The starting design was an 89-residue minibinder that laid one helix across its target, Hin recombinase from an unclassified Rhodococcus, with a neighbouring strand also touching. All structures and binding effects described here were computed, not measured.

Target: MATLEHPAPPPKTSRACPSCGHEPATRSEAAHQRADLAVSWLYLDSEVPGVIIARHHCRSCQPEEPAVDVACTVCGDGPILVGELAIGAATNSAPPEPVQRWLTEEGWQMEPTLLCPDHA

Starting binder: QKRRIFVIKSTVEIGGKIFNFDDGDEDDYRPGSSKKIKKVFKIGGEDVTITMEVYSDSPDDDQRLLTAILVLEKIVYRFIRKYLKKKKQ

The two are predicted to dock like this:
Amino acid sequence: MATLEHPAPPPKTSRACPSCGHEPATRSEAAHQRADLAVSWLYLDSEVPGVIIARHHCRSCQPEEPAVDVACTVCGDGPILVGELAIGAATNSAPPEPVQRWLTEEGWQMEPTLLCPDHA
Amino acid sequence: QKRRIFVIKSTVEIGGKIFNFDDGDEDDYRPGSSKKIKKVFKIGGEDVTITMEVYSDSPDDDQRLLTAILVLEKIVYRFIRKYLKKKKQ
Repeated sequence: MATLEHPAPPPKTSRACPSCGHEPATRSEAAHQRADLAVSWLYLDSEVPGVIIARHHCRSCQPEEPAVDVACTVCGDGPILVGELAIGAATNSAPPEPVQRWLTEEGWQMEPTLLCPDHA
Repeated sequence: QKRRIFVIKSTVEIGGKIFNFDDGDEDDYRPGSSKKIKKVFKIGGEDVTITMEVYSDSPDDDQRLLTAILVLEKIVYRFIRKYLKKKKQ
């Protein structure tokens, strides 16, 4: 079944924000939005315990909740933790276990220092 | 929800060269609050200075401004990485 049916084609404009649908009006705004959208925001799934949801936000829909940076030691790149994940990371001075699992699955190296997949 | 306008300005100085990252096209000359951060460090033997400035149309928006700084930091670090990689060719 799945092999014979193709999912719907992607949206006509890949420039639109996947979270709120905002479409940039100018070339400058589009470049800005593309850069914002390259950042992953990690949320704890409210329905499935221990599961991480990754979202991408344009400037107009970035969360107003507490946020904590996860950064590769070499390049500074990485996801941003939101809400409960951010609070837990700040409290323990370490990413919560679901985040560690997510990072490992994404190819991050956790020891001896935090490295993104490009530097692991 | 009504979309709020953030005007983000950032300046990166690397080895004496200055790069500007501005919002560009839309001006909201009624900013309610703002945050400005300056960071100075060395990467690959180069002195790097980053100045980041974010705006909100709300007078009390500290959490959103701090969050915008985190995103801007990611963007700026990605630029620095690309620039230094190209320079070492």

Along the binder helix, Thr67, Leu70, Val71 and Ile75 met a patch that included the target's Ala35, Trp41, Ala67 and Ile80. The binder's Arg64, Lys74, Arg78 and Arg81 faced acidic target residues. This design was the initial reference, the best so far against which a mutant was compared.

The first mutant carried Y77R, at a helix position where tyrosine had rested on the target's Gly76. It was predicted to engage the target more tightly and became the reference. Arginine kept that contact, and the binder's Glu73 no longer sat close to the like-charged target Asp69. Extra positive charge may have suited this acidic surface.

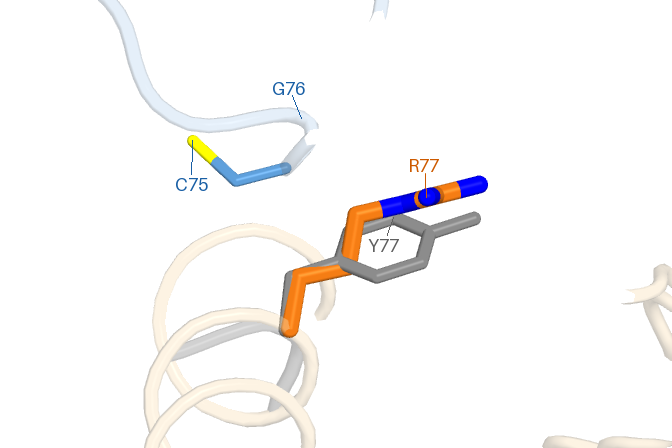
Y77R beside target Cys75 and Gly76, with the old side chain gray, the new one orange and target residues blue. The close-ups each come from a single predicted structure, whose polar contacts are dashed; only those that persist from model to model count as bonds in the text.

R78H replaced a helix arginine that lay against target Ala38 and Asp77, hydrogen bonding to the backbone of the former and forming a salt bridge with the latter. The variant lost predicted affinity. Histidine made no lasting contact, probably being too short and too weakly charged.

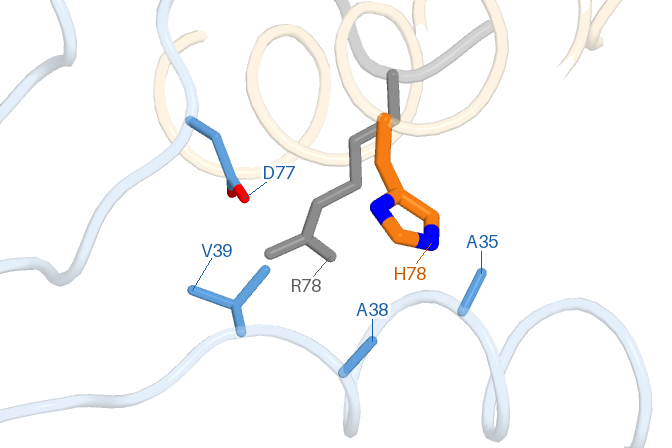
R78H with target Ala35, Ala38, Val39 and Asp77.

K74F and R78A came together. Besides changing Arg78, they removed a helix lysine that touched target Val39, paired with Asp69 and hydrogen bonded to the backbones of Val70, Gly76 and Gly78. I called the pair a heavy loser for predicted binding. No reliable pose emerged. Two charged anchors had gone at once, so the blame could not be divided.

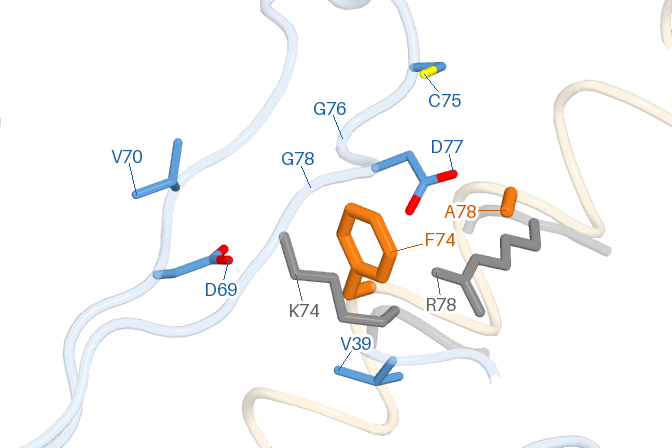
K74F and R78A, laid onto the earlier pose, with target Val39, Asp69, Val70 and Cys75 through Gly78.

K74Y changed only the lysine held between target Asp69 and those backbone groups. Relative to the reference, computed binding deteriorated sharply. Again the binder could not be placed with confidence. An aromatic ring presumably could not stand in for a flexible cation donating several hydrogen bonds.

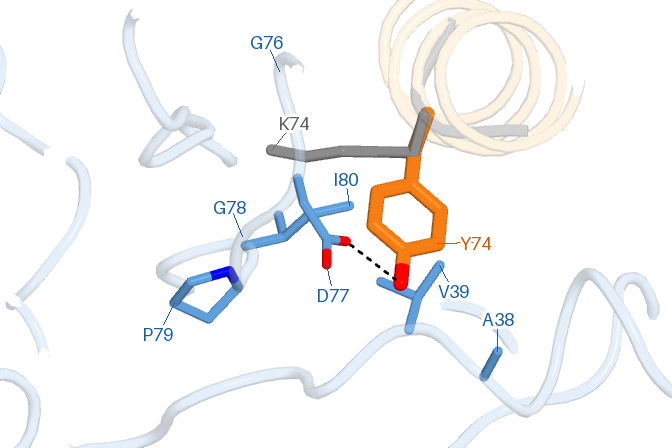
K74Y with target Ala38, Val39 and Gly76 through Ile80.

R81Q altered a helix arginine that, in the reference, touched target Cys75 and paired with Asp118. Modelled binding was on par with the reference, which stayed. Glutamine retained the Cys75 contact without the salt bridge, suggesting that this ion pair contributed little.

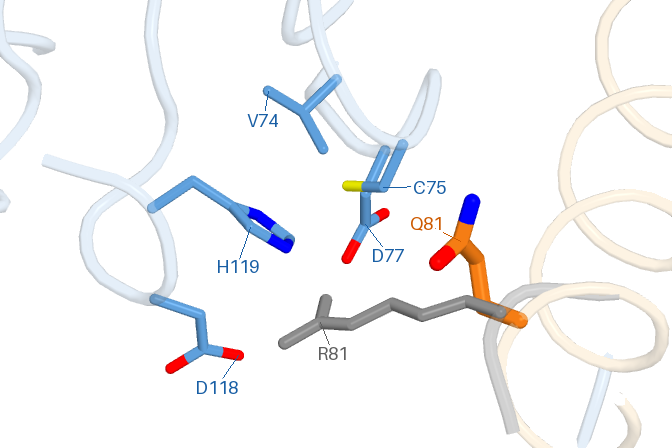
R81Q with target Val74, Cys75, Asp77, Asp118 and His119.

K74R returned to the lysine bridging target Asp69 and the loop backbone. This mutant was predicted to engage the target about as tightly as the reference and was not kept. Arginine preserved the salt bridge and bonded to the backbones of target Val70, Gly78 and Pro79, while the binder's Leu70 lost target Ala67. The site apparently accepted either long, positive hydrogen bond donor.

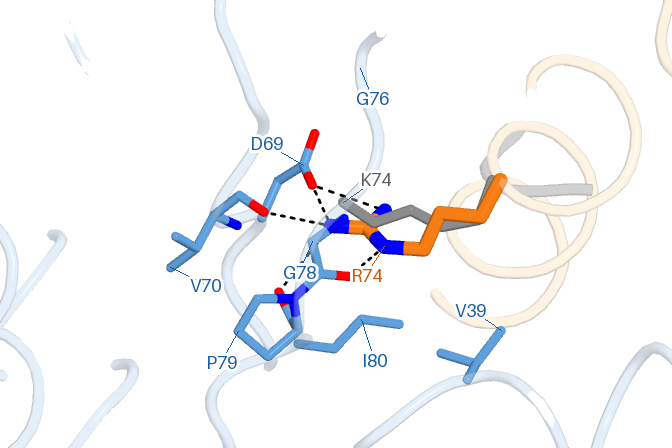
K74R with target Val39, Asp69, Val70, Gly76, Gly78, Pro79 and Ile80.

T67V and R77H changed two helix residues, which had rested on target Trp41 and Gly76 respectively. The variant was expected to lose affinity. Valine still met Trp41, and histidine added packing and a backbone hydrogen bond at target Cys75, while the binder's Ile8 left target Arg59. These contacts did not single out a cause.

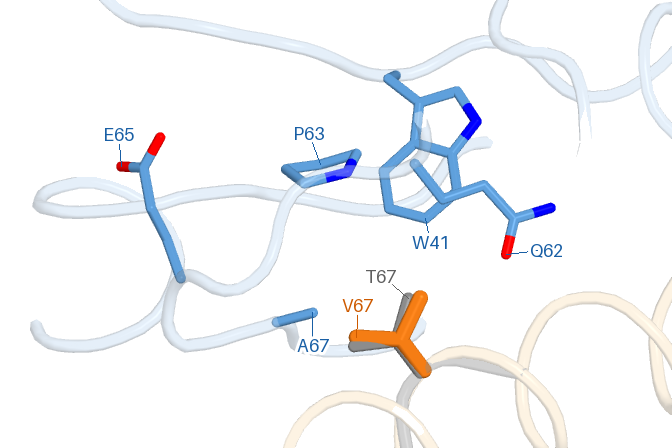
T67V with target Trp41, Gln62, Pro63, Glu65 and Ala67.

R77H was then made alone, replacing the arginine on target Gly76. I scored it a loser for predicted binding. Histidine kept Gly76 and bonded to the target's Cys75 backbone, but binder Glu73 again approached target Asp69. Like the original tyrosine, a largely neutral ring seemed to serve less well than a cation. This replacement could have accounted for the preceding loss without T67V.

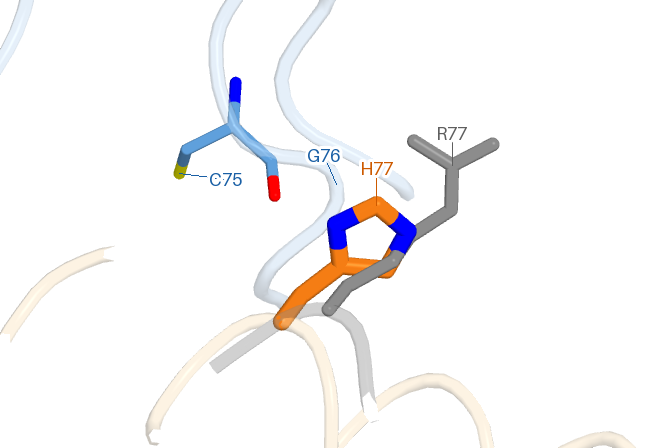
R77H with target Cys75 and Gly76.

D23N was combined with I75Y. On the strand, Asp23 had touched target His32 and paired with Arg59, though close to the like-charged Asp36; on the helix, Ile75 had lain against target Ala35 and Asp36. Computed binding deteriorated. Asn23 made only a backbone hydrogen bond to target Ser28, Tyr75 kept only Ala35, and binder Ile8 lost target Arg59. Either the missing salt bridge or the bulkier ring could have been responsible.

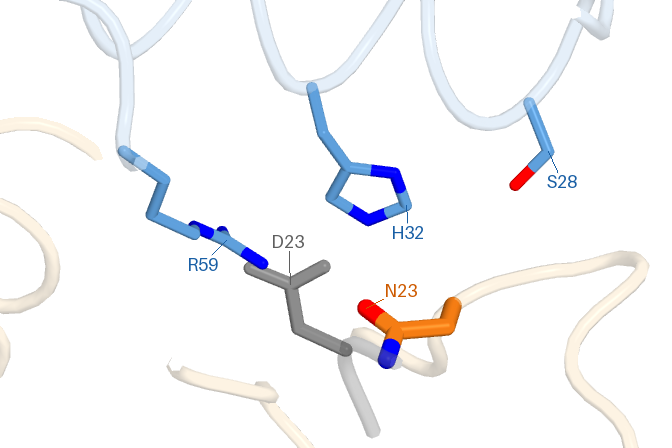
D23N with target Ser28, His32 and Arg59.

R64Q removed a helix arginine that was salt bridged to target Glu64. Predicted binding matched that of the reference, and the mutant was set aside. Glutamine only grazed Glu64, so this ion pair also appeared dispensable.

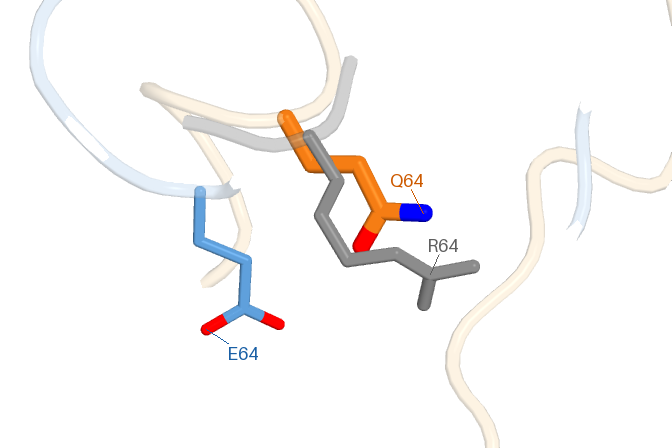
R64Q with target Glu64.

R81Y put a ring in place of the arginine contacting target Cys75 and Asp118. The mutant engaged the target as tightly as the reference in the model and was not adopted. Tyrosine packed against target Val74, Cys75 and His119 and hydrogen bonded to His119. Elsewhere, binder Arg4 paired with target Glu29, but binder Arg77 and Arg78 lost their contacts with target Gly76 and Ala38, and two pairs of acidic residues drew close. Gains and losses may have cancelled.

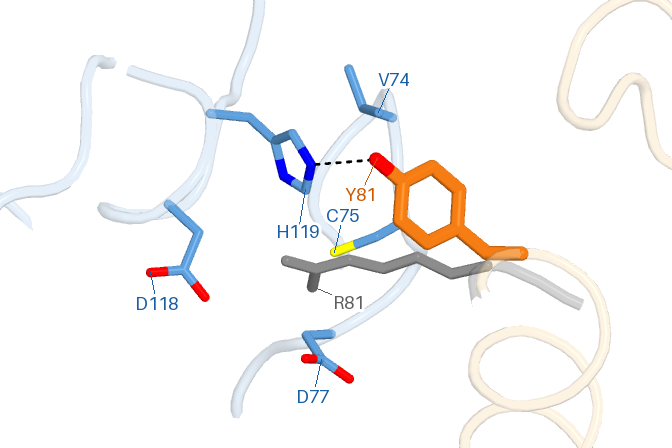
R81Y with target Val74, Cys75, Asp77, Asp118 and His119.

D22E lengthened a strand residue that had made a backbone hydrogen bond with target His32. The variant gained predicted affinity and became the reference, now carrying Y77R and D22E. Glutamate scarcely reached His32, so the contacts did not explain the gain.

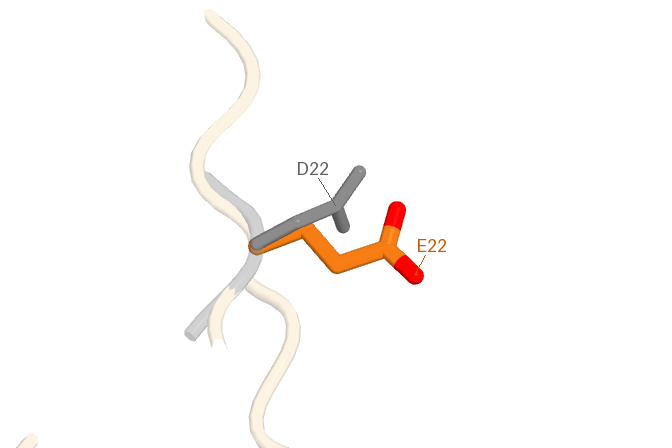
D22E, with no target residue near enough to be drawn.

Q63H accompanied R78F. Helix residue Gln63 had lain against target Glu64 and Glu65, bonding to the latter's backbone, while Arg78 had held target Ala38 and Asp77. I called this mutant a clear and large loser in the predictions. It had no dependable pose, and the effects of the two replacements could not be separated.

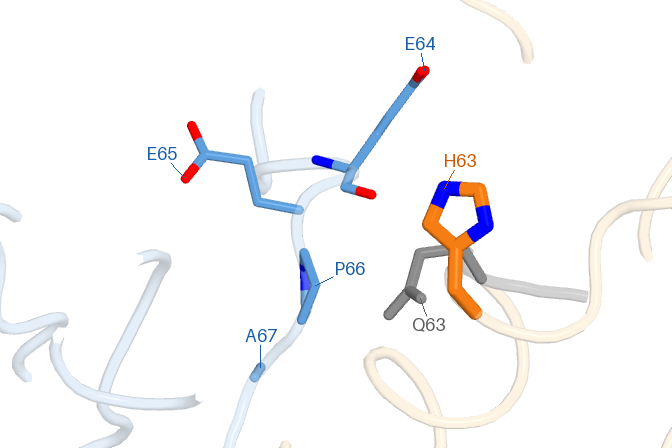
Q63H with target Glu64, Glu65, Pro66 and Ala67.

R3T and R81K changed a loop arginine with no stable target contact and the helix arginine that now touched target Cys75 and paired with both Asp77 and Asp118. Computed binding persisted essentially unchanged, and the reference stood. Thr3 made no steady contact either, while Lys81 kept both salt bridges and also touched target His119, consistent with a tolerant position.

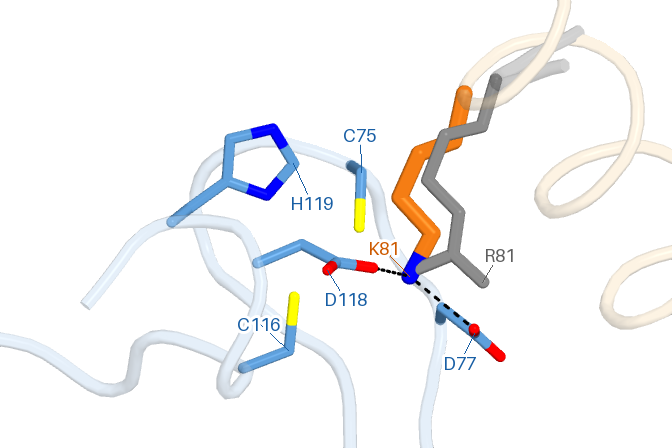
R81K with target Cys75, Asp77, Cys116, Asp118 and His119.

D23Y was paired with T67I. Asp23 had hydrogen bonded to target His32 and formed a salt bridge with Arg59, and Thr67 had rested on target Trp41. Predicted binding was better than that of the reference, and both replacements were carried forward. Tyr23 hydrogen bonded to target Asp36 and Gln62 and packed against Asp36 and Arg59, while Ile67 stayed on Trp41. Binder Lys74 gained target Ile80, although binder Ile8 lost target Arg59 and binder Arg64 lost its salt bridge. Tyrosine's reach and isoleucine's larger nonpolar surface were both plausible contributors, but neither was tested alone.

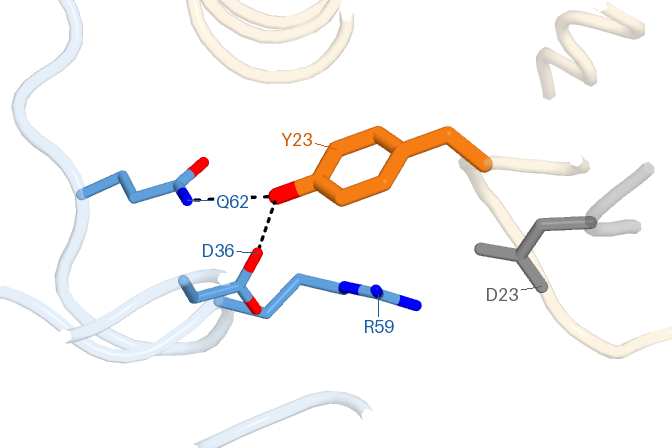
D23Y, with the old binder laid onto the new pose, beside target Asp36, Arg59 and Gln62.

R78L put a hydrophobic side chain where arginine had gripped target Ala38 and Asp77. The mutant was predicted to engage the target less tightly than the reference. Leucine only brushed those two residues, and binder Ile43 and Arg81 slipped off target Cys75. Target Asp36 now packed against Ile75 instead of Tyr23. Losing the salt bridge and hydrogen bond probably loosened this end of the helix.

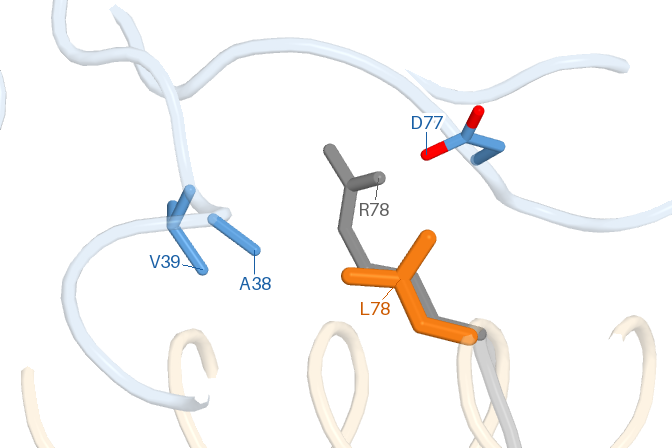
R78L with target Ala38, Val39 and Asp77.

R78F, this time alone, replaced the same arginine spanning target Ala38 and Asp77. The variant lost much of its predicted affinity. Phenylalanine packed against target Ala35 and Ala38, and binder Ile67 and Leu70 gained contacts, but Tyr23 let go of target Asp36 and Ile43 of target Val74. As with histidine and leucine, the likely shortcoming was the lack of a long, charged hydrogen bond donor.

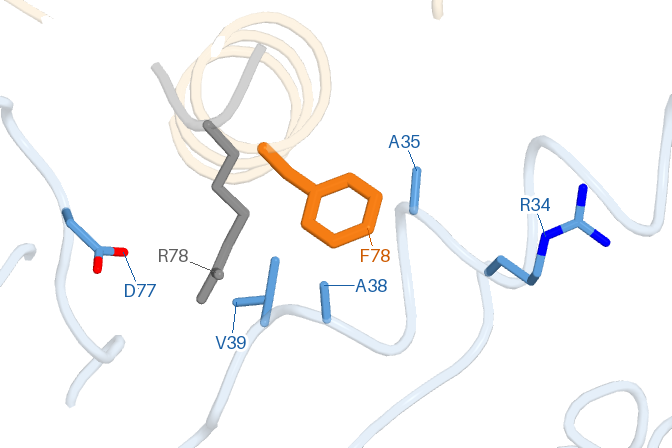
R78F with target Arg34, Ala35, Ala38, Val39 and Asp77.

The best design overall carried D22E, D23Y, T67I and Y77R. It was predicted to bind far better than the start, with a confidently modelled interface.

Final binder: QKRRIFVIKSTVEIGGKIFNFEYGDEDDYRPGSSKKIKKVFKIGGEDVTITMEVYSDSPDDDQRLLIAILVLEKIVRRFIRKYLKKKKQ

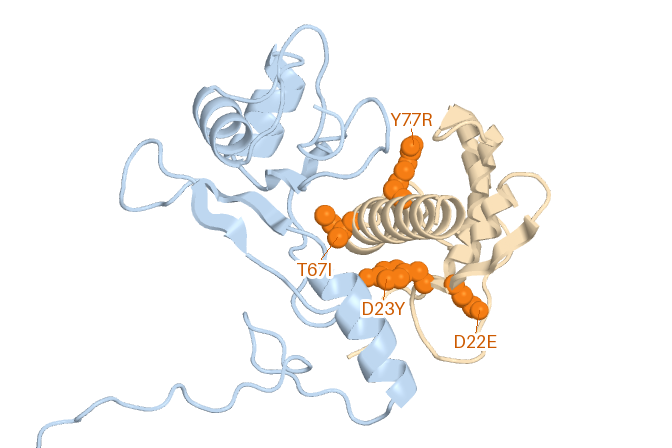
The final complex, with the target pale blue, the binder pale orange and side chains that differ from the start as orange spheres.

The predictions favored a helix anchored by two cations: lysine or arginine at binder position 74, reaching target Asp69 and the loop backbone, and arginine at 78, spanning target Ala38 and Asp77. They also preferred arginine to tyrosine or histidine at 77. Alongside these, the binder's nonpolar Ile67, Leu70, Val71 and Ile75 covered target Trp41, Ala67, Ile80 and Ala35. On the strand, Glu22 was favored for unclear reasons, and Tyr23 was favored together with Ile67. Binder positions 64 and 81 tolerated loss of their charge. The replacements to avoid were an aromatic ring at 74 and a ring or hydrophobic side chain at 78, where added packing did not make up for lost polar bonds.